# A minibinder on a loop-rich face of a rhamnose-pathway epimerase

The surface covered by the binder is built mostly from loops, with a short helix at one side and strand edges beneath. It belongs to dTDP-4-dehydrorhamnose 3,5-epimerase, an enzyme of bacterial dTDP-L-rhamnose synthesis. The binder is a 63-residue minibinder. No binding was measured: both the structures and the outcomes below were computed by a model.

Target sequence: MGQIELGKPLAVEATPIPGFLRIDLTVHGDNRGWFKENWQREKMLALGLPDFGPVQNNISFNNEVGVTRGIHAEPWDKFVSVATGRVFGAWVDLREGPSFGAVYTCEIDPSVAVFVPRGVGNAYQTLEPGTAYTYLVNDHWSAEARYTFLNLADETANVPWPIPLTEAILSDKDRAHPRLADVTPFPSPAAGS

Starting binder sequence: SLTYEEKFEQVVEQAVKHWKALLKRSGGKLAKYPRAKLSDEELIEYSRESLKYIFDVHGIKLR

Predicted complex (target, then binder):
Amino acid sequence: MGQIELGKPLAVEATPIPGFLRIDLTVHGDNRGWFKENWQREKMLALGLPDFGPVQNNISFNNEVGVTRGIHAEPWDKFVSVATGRVFGAWVDLREGPSFGAVYTCEIDPSVAVFVPRGVGNAYQTLEPGTAYTYLVNDHWSAEARYTFLNLADETANVPWPIPLTEAILSDKDRAHPRLADVTPFPSPAAGS
Amino acid sequence: SLTYEEKFEQVVEQAVKHWKALLKRSGGKLAKYPRAKLSDEELIEYSRESLKYIFDVHGIKLR
Repeated sequence: MGQIELGKPLAVEATPIPGFLRIDLTVHGDNRGWFKENWQREKMLALGLPDFGPVQNNISFNNEVGVTRGIHAEPWDKFVSVATGRVFGAWVDLREGPSFGAVYTCEIDPSVAVFVPRGVGNAYQTLEPGTAYTYLVNDHWSAEARYTFLNLADETANVPWPIPLTEAILSDKDRAHPRLADVTPFPSPAAGS
Repeated sequence: SLTYEEKFEQVVEQAVKHWKALLKRSGGKLAKYPRAKLSDEELIEYSRESLKYIFDVHGIKLR
């Protein structure tokens, strides 16, 4: 199990994906474990996160190392964090526009979070057993919503998965997504004009 | 320190560089996208307008 960096200043970094933000969370440790605020609206606004209005909190518990999920672009924003464990996070901008196909990766443990704008492809691979991946979203699933998917193995995005996908644990659906050249980009009003 | 406009133009420049590198890295597989047919001047202007729109829609602010 990796060591969580304690006492980091609360901070935000921009990334090559427009609007995608990497966030350092302050984690306070003592003899019982650790505490963090995880998401606190006023502090997040002060860092520069949009006031995205979360309405639902989802938790995915992953039994094993190498559970790999994605790459999913949904029509809602996400604040992504880890309650326990560690993941290799990967994001591919699937929005119609000049940043289409931009890739960002980082590890997420309890001391890191990310803000994922809608239309940015989200994926992770677990690096510890019993990893609890959590996220806040500002809308609910519906059958009428438009979802955009990219194959985890796409050669152009070339996500550097720490565990080869041939050895990882994927759903059948996530094995079957299109390659980047065959993706219909996430809708943009500029594309509709 | 850079003005907001100067920071935004850096984002535009990086997006143009990104697209050109991605098109090359794809082995030309992305050439079917309409932006692959733009001149350099057209690509810059497309990128500026599209990023301005994306920033507005998503409420993105540069630091």

The target's loop from Arg95 to Phe100, with Pro98 exposed, forms the centre of the site. On one side lie Leu180, Ala181 and Asp182 of a helix, followed by Val183 and Pro185; on the other lie Pro18 and Gly19. Much of this surface is apolar, but Glu96, Asp182 and open backbone groups offer polar partners. Every swap below is in the binder, and each candidate is compared with the best design so far.

1. As far as binding the target goes, Ala15Thr + His18Thr was predicted to be strongly detrimental, and the starting design was kept. Both positions lie on the first helix. Ala15 had packed on the target's Pro98, while His18 had packed on Ser99, Gly101 and Ala102 and hydrogen-bonded to the backbone of Phe100 and Ala102. The model could not place the altered binder reliably, so no new contacts can be read. Threonine is smaller than histidine and lacks its ring, which may have cost part of this anchor, but the two swaps were not separated.

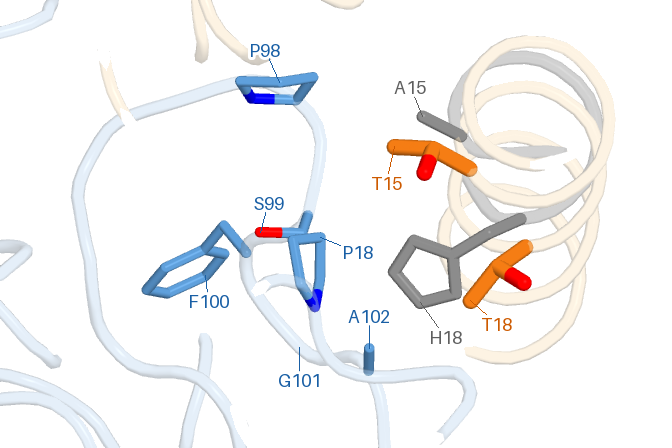
Close-up of His18Thr and Ala15Thr near the target's Pro98, Ser99, Phe100, Gly101 and Ala102, with the old side chains in gray, the new ones in orange and the target's residues in blue. In every panel, a dashed line is a polar contact in that particular model; the description keeps to bonds found in a majority of the models.

2. With Ile60Ala in place, the target was predicted to be engaged less well than by the best design so far, and the swap was dropped. Ile60 sits in the binder's C-terminal loop, where it had packed on the target's Pro18 and Gly19. No trustworthy pose was obtained for the alanine version. Alanine is also apolar but much smaller, so the likely loss is one of covered surface.

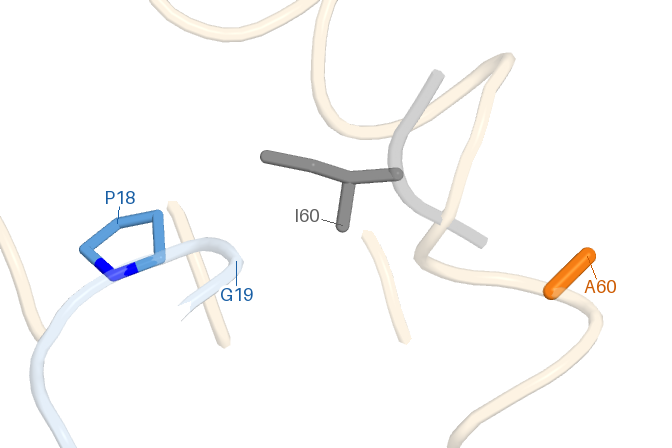
Close-up of Ile60Ala, laid onto the earlier design's pose, near the target's Pro18 and Gly19.

3. Lys29Glu in the binder was predicted to leave binding to the target about as it was, and it was not carried forward. Residue 29, in the loop after the first helix, made only marginal contact with the target's Ala181, and glutamate did the same. Nearby, the binder's Leu30 lost its packing on Leu180 and Tyr33 its packing on Pro185. Reversing the charge thus made little difference at a position with so little contact, although the contacts do not show what offset the two losses.

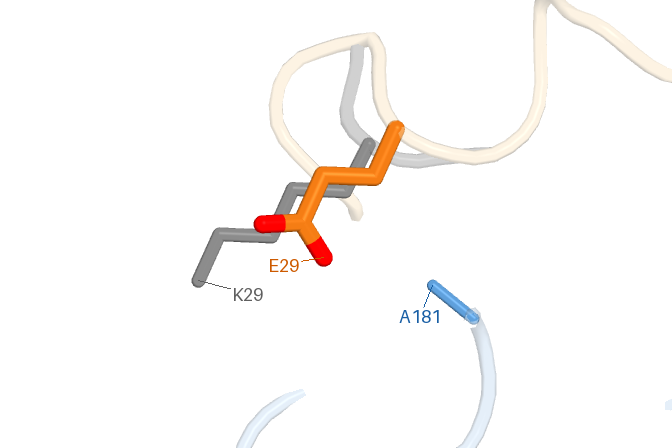
Close-up of Lys29Glu near the target's Ala181.

4. Carrying Leu51Val, the binder was predicted to be greatly impaired in binding relative to the best design so far, which stayed unchanged. Leu51, on the second helix, had packed on the target's Pro18 and Pro98, bridging two parts of the site. The model offered no dependable arrangement for the valine version. Valine keeps the apolar character but is shorter, which suggests that side-chain size matters here.

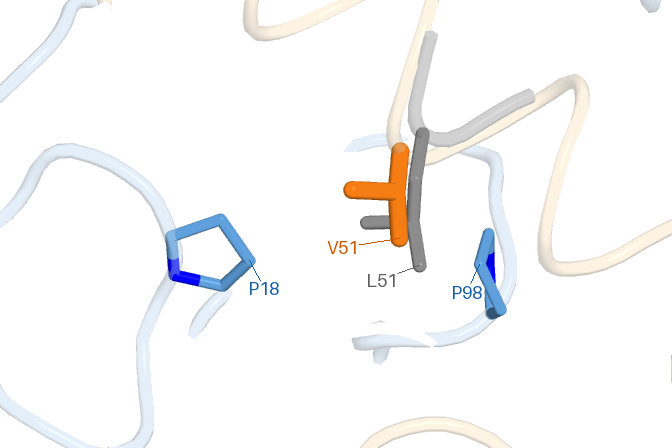
Close-up of Leu51Val, laid onto the earlier design's pose, near the target's Pro18 and Pro98.

5. As far as binding the target goes, His18Asn + Tyr33His was predicted to be strongly detrimental, and neither swap was kept. His18 had the contacts described in the first candidate. Tyr33, in the loop between the helices, had packed on the target's Phe100 and Pro185 and hydrogen-bonded to the backbone of Leu180, Ala181 and Val183. The new pose was too uncertain to interpret. Asparagine lacks an aromatic ring, and histidine is smaller and more polar than tyrosine, so either could have weakened the packing; the pair does not say which did.

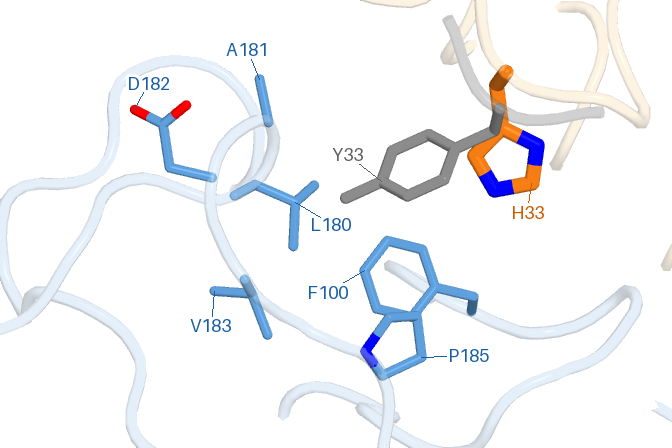
Close-up of Tyr33His, laid onto the earlier design's pose, near the target's Phe100, Leu180, Ala181, Asp182, Val183 and Pro185.

6. With Trp19Met + Leu51Tyr in place, the target was predicted to be engaged far worse than by the best design so far, and the pair was rejected. Trp19, on the first helix, had only grazed the target's Pro98, whereas Leu51 had packed on both Pro18 and Pro98. Again the model did not settle on a credible pose. Tyrosine is bulkier and more polar than leucine and may not fit between the prolines, though the loss of the tryptophan ring could also have contributed.

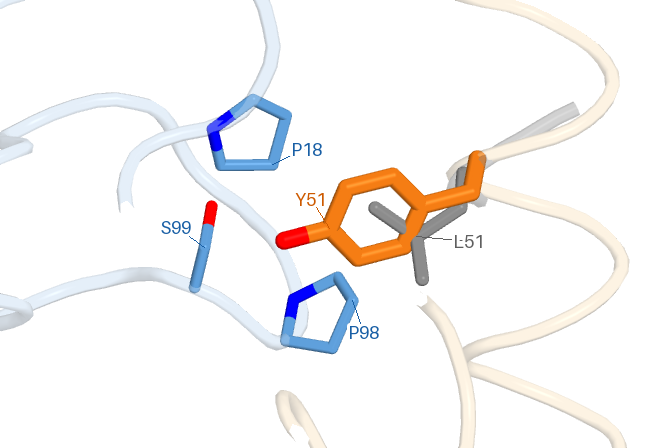
Close-up of Leu51Tyr, laid onto the earlier design's pose, near the target's Pro18, Pro98 and Ser99.

7. Ala21Arg + Ser50Lys in the binder was predicted to strengthen binding to the target, and the pair was carried forward as the new best design so far. Residue 21, on the first helix, had no steady target contact before or after. On the second helix, Ser50 had packed on Pro98; Lys50 packed on Gly97 as well. The binder's His58 also gained packing on Pro117, while Tyr46 lost its packing on Pro98. The longer lysine probably covers more of the loop, but the pair alone cannot assign the gain.

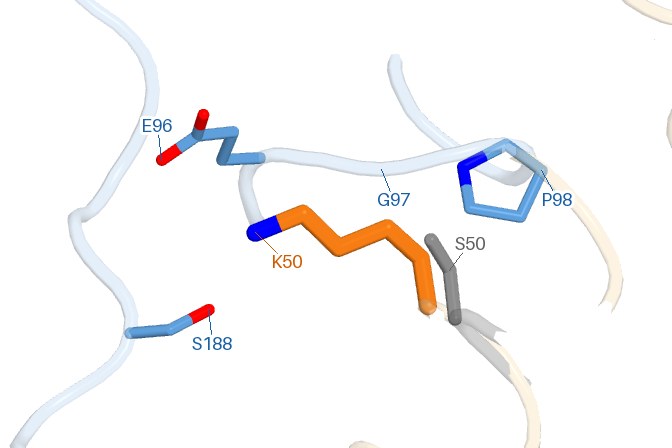
Close-up of Ser50Lys near the target's Glu96, Gly97, Pro98 and Ser188.

8. Carrying Lys50Ser, with Arg21 retained, the binder was predicted to be impaired in binding relative to the best design so far, and Lys50 was kept. The swap restored the original serine, which packed on the target's Pro98 but no longer on Gly97. This isolates position 50: with Arg21 present, lysine was favoured over serine, plausibly because of its greater reach. The contribution of Arg21 itself remains untested.

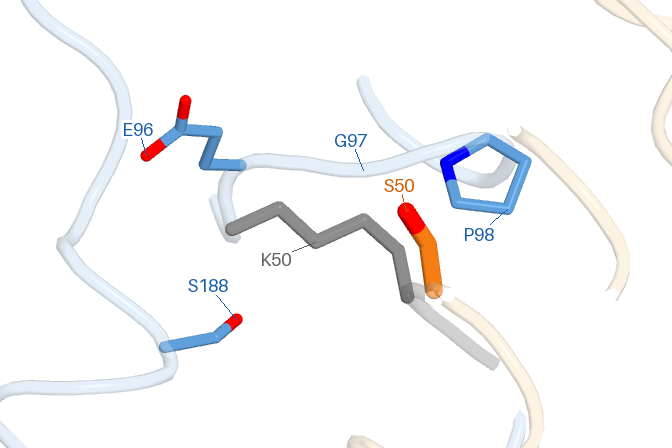
Close-up of Lys50Ser near the target's Glu96, Gly97, Pro98 and Ser188.

9. As far as binding the target goes, Ile54Val was predicted to be strongly detrimental, and it was not retained. Ile54, on the second helix, had made only light contact with the target's Pro18, Arg95, Glu96 and Ser99. The valine version had no pose firm enough to describe. Valine is slightly smaller and could leave this central spot less well filled, but such light contacts do not fully explain so large an effect.

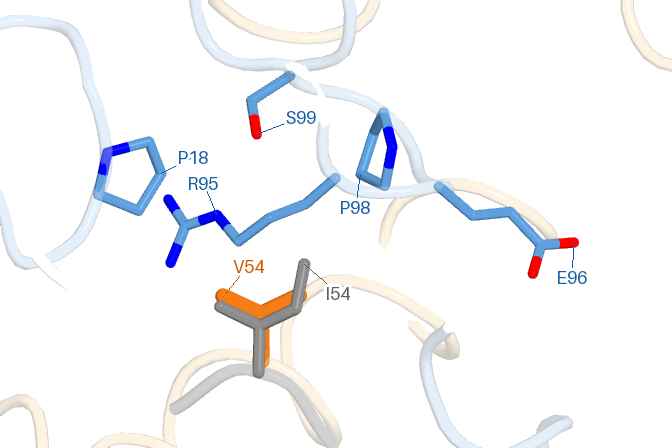
Close-up of Ile54Val near the target's Pro18, Arg95, Glu96, Pro98 and Ser99.

10. With Arg35Lys + Leu51Phe in place, the target was predicted to be engaged far worse than by the best design so far, which was left as it stood. Arg35, in the loop before the second helix, had packed on the target's Gly97 and hydrogen-bonded to its backbone. Leu51 had kept its packing on Pro18 and Pro98. No reliable contacts were available for the new pair. Phenylalanine is apolar but larger than leucine, so crowding is possible; this candidate alone could not separate it from the change at residue 35.

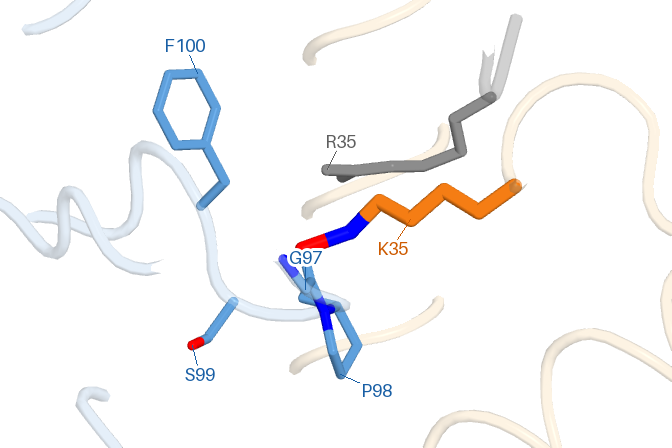
Close-up of Arg35Lys near the target's Gly97, Pro98, Ser99 and Phe100.

11. Leu22Tyr + Leu51Asn in the binder was predicted to weaken binding to the target severely, and both leucines were kept. Leu22, on the first helix, had packed on the target's Gly101, Thr156 and Leu180, and Leu51 on Pro18 and Pro98. The complex could not be modelled with confidence. Asparagine puts a polar group against two prolines, and tyrosine adds bulk at residue 22; either may have done harm, and the two were not tested apart.

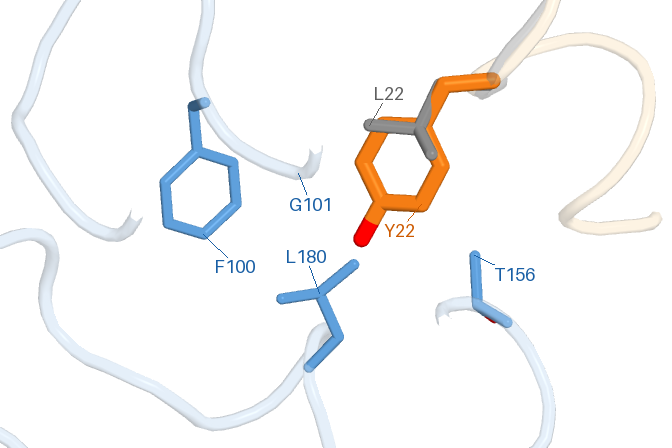
Close-up of Leu22Tyr, laid onto the earlier design's pose, near the target's Phe100, Gly101, Thr156 and Leu180.

12. Carrying Arg35Lys alone, the binder was predicted to be improved in binding relative to the best design so far, and it took over that place. Lys35 still packed on the target's Gly97 but lost the hydrogen bond to its backbone. Elsewhere in the binder, Tyr46 gained a hydrogen bond to the Gly97 backbone, Ile54 packed on Arg95, and Arg63 hydrogen-bonded to the Leu47 backbone; Leu22 lost Leu180 and Ser26 lost Thr156. The gains may outweigh the losses, though the contacts do not prove it. The result also points to Leu51Phe as the harmful part of the earlier pair.

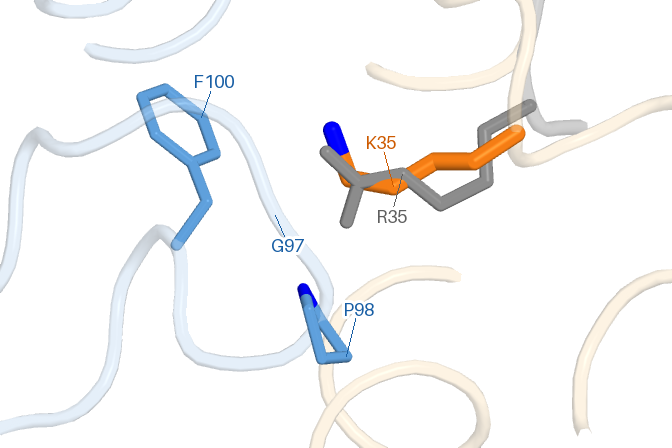
Close-up of Arg35Lys near the target's Gly97, Pro98 and Phe100.

13. As far as binding the target goes, Ile60Met was predicted to be roughly neutral, and isoleucine was kept. Met60 held on to the target's Gly19, gave up Pro18 and reached Pro50 and Pro117. Among the binder's other residues, Tyr46 packed on Pro98, Phe55 on Pro18 and Arg63 on Val12, while His58 lost its hydrogen bond to Arg95. Methionine is also large and apolar, which may be why it served about as well.

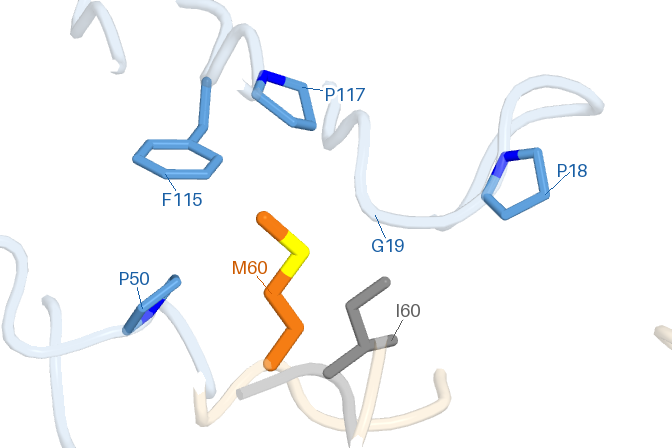
Close-up of Ile60Met near the target's Pro18, Gly19, Pro50, Phe115 and Pro117.

14. With Tyr46Lys + Gly59Gln in place, the target was predicted to be engaged far worse than by the best design so far, and the pair was set aside. Tyr46, on the second helix, had packed on the target's Gly97 and hydrogen-bonded to its backbone; Gly59, at the end of that helix, had only skimmed Pro50. The model returned no pose worth interpreting. Lysine has no aromatic ring to lay against the loop, a probable cost, but the added bulk of glutamine may also have mattered.

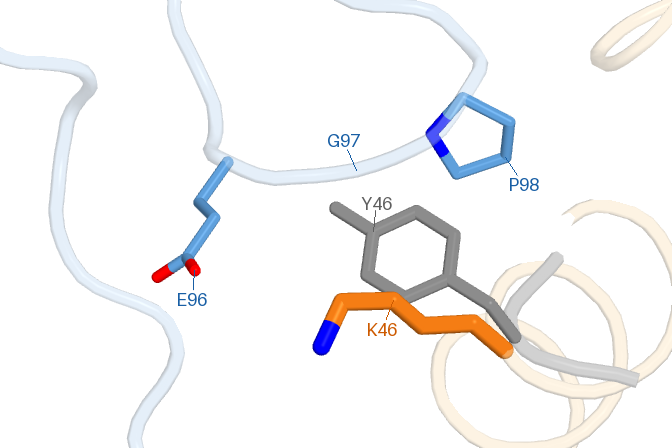
Close-up of Tyr46Lys, laid onto the earlier design's pose, near the target's Glu96, Gly97 and Pro98.

15. Arg25Val + Ile60Thr in the binder was predicted to weaken binding to the target, and neither swap was adopted. Arg25, on the first helix, had hydrogen-bonded to the backbone of the target's Thr156; Val25 made no lasting contact. Thr60 kept Gly19 but lost Pro18. The binder's Tyr46 gained Pro98, and Ile54 and Phe55 gained Pro18, yet His58 lost both Arg95 and Pro117. Valine's side chain cannot hydrogen-bond, which may account for part of the loss, with the share of Thr60 unresolved.

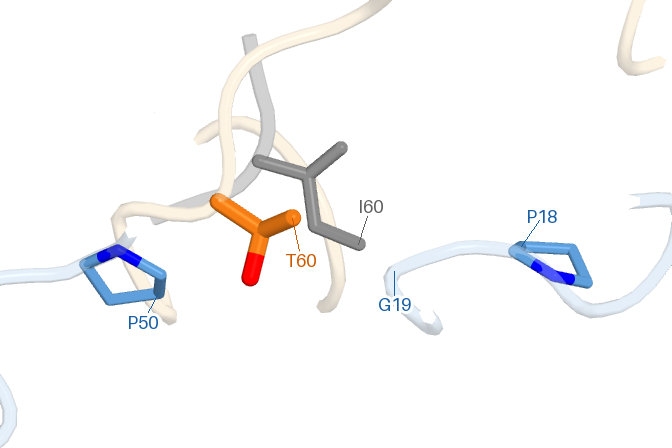
Close-up of Ile60Thr near the target's Pro18, Gly19 and Pro50.

16. Carrying Tyr33Phe + Ile60His, the binder was predicted to be improved in binding relative to the best design so far, and it became the new best. Phe33 lost tyrosine's hydrogen bonds to the backbone of Leu180, Ala181 and Val183, but packed on the target's Ala181 as well as Phe100 and Pro185. His60 had no steady contact. The binder's Ile54 gained Pro18, and His58 exchanged Arg95, Pro117 and Arg118 for Gly19 and Phe115. An apolar ring suits these apolar neighbours, but the gain cannot be assigned to either swap.

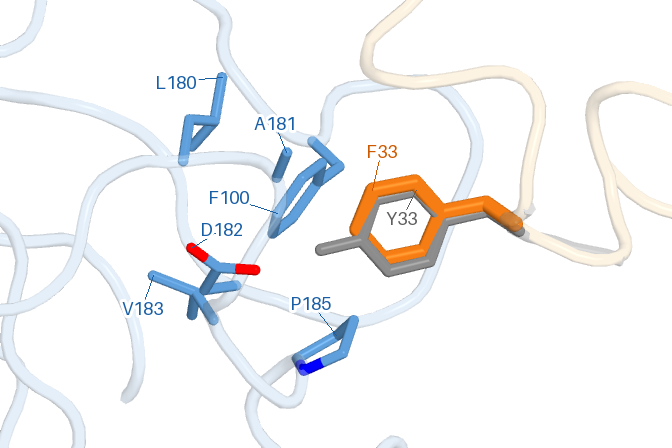
Close-up of Tyr33Phe near the target's Phe100, Leu180, Ala181, Asp182, Val183 and Pro185.

This last candidate was the best overall, and was predicted to bind far better than the starting design. It differs from that design by Ala21Arg, Tyr33Phe, Arg35Lys, Ser50Lys and Ile60His.

Final binder sequence: SLTYEEKFEQVVEQAVKHWKRLLKRSGGKLAKFPKAKLSDEELIEYSREKLKYIFDVHGHKLR

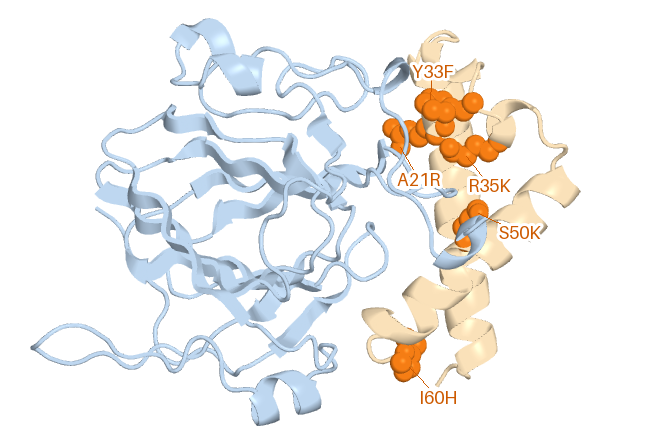
The whole final complex, with the target in pale blue, the binder in pale orange and the side chains that differ from the start shown as orange spheres.

What this target wants from a binder, as far as the predictions go, is a close apolar fit around Pro98, framed by a few polar contacts. Leucine was favoured at residue 51, against Pro18 and Pro98: valine alone failed badly, phenylalanine very probably did, and tyrosine and asparagine failed in pairs. Isoleucine was favoured over valine at residue 54. Lysine was favoured at residue 50 over serine, and at residue 35 over arginine, both beside Gly97.

Other preferences are less certain because swaps came together. The predictions favour keeping His18 against the Ser99 to Ala102 stretch, Leu22 near Gly101 and Thr156, Tyr46 on Gly97, and Arg25 for the Thr156 backbone. An aromatic, largely apolar side chain seems suited to residue 33, where phenylalanine appeared in the best design and histidine in a failed pair. Residue 60 is more tolerant: methionine matched isoleucine and histidine was accepted alongside Phe33, but alanine was worse. Lys29 pairs with the target's Glu155 in the final model, yet its earlier swap to glutamate was neutral, so a need for positive charge there is unproven. The predictions advise most clearly against trimming or enlarging the side chain at residue 51, and against trimming residue 54.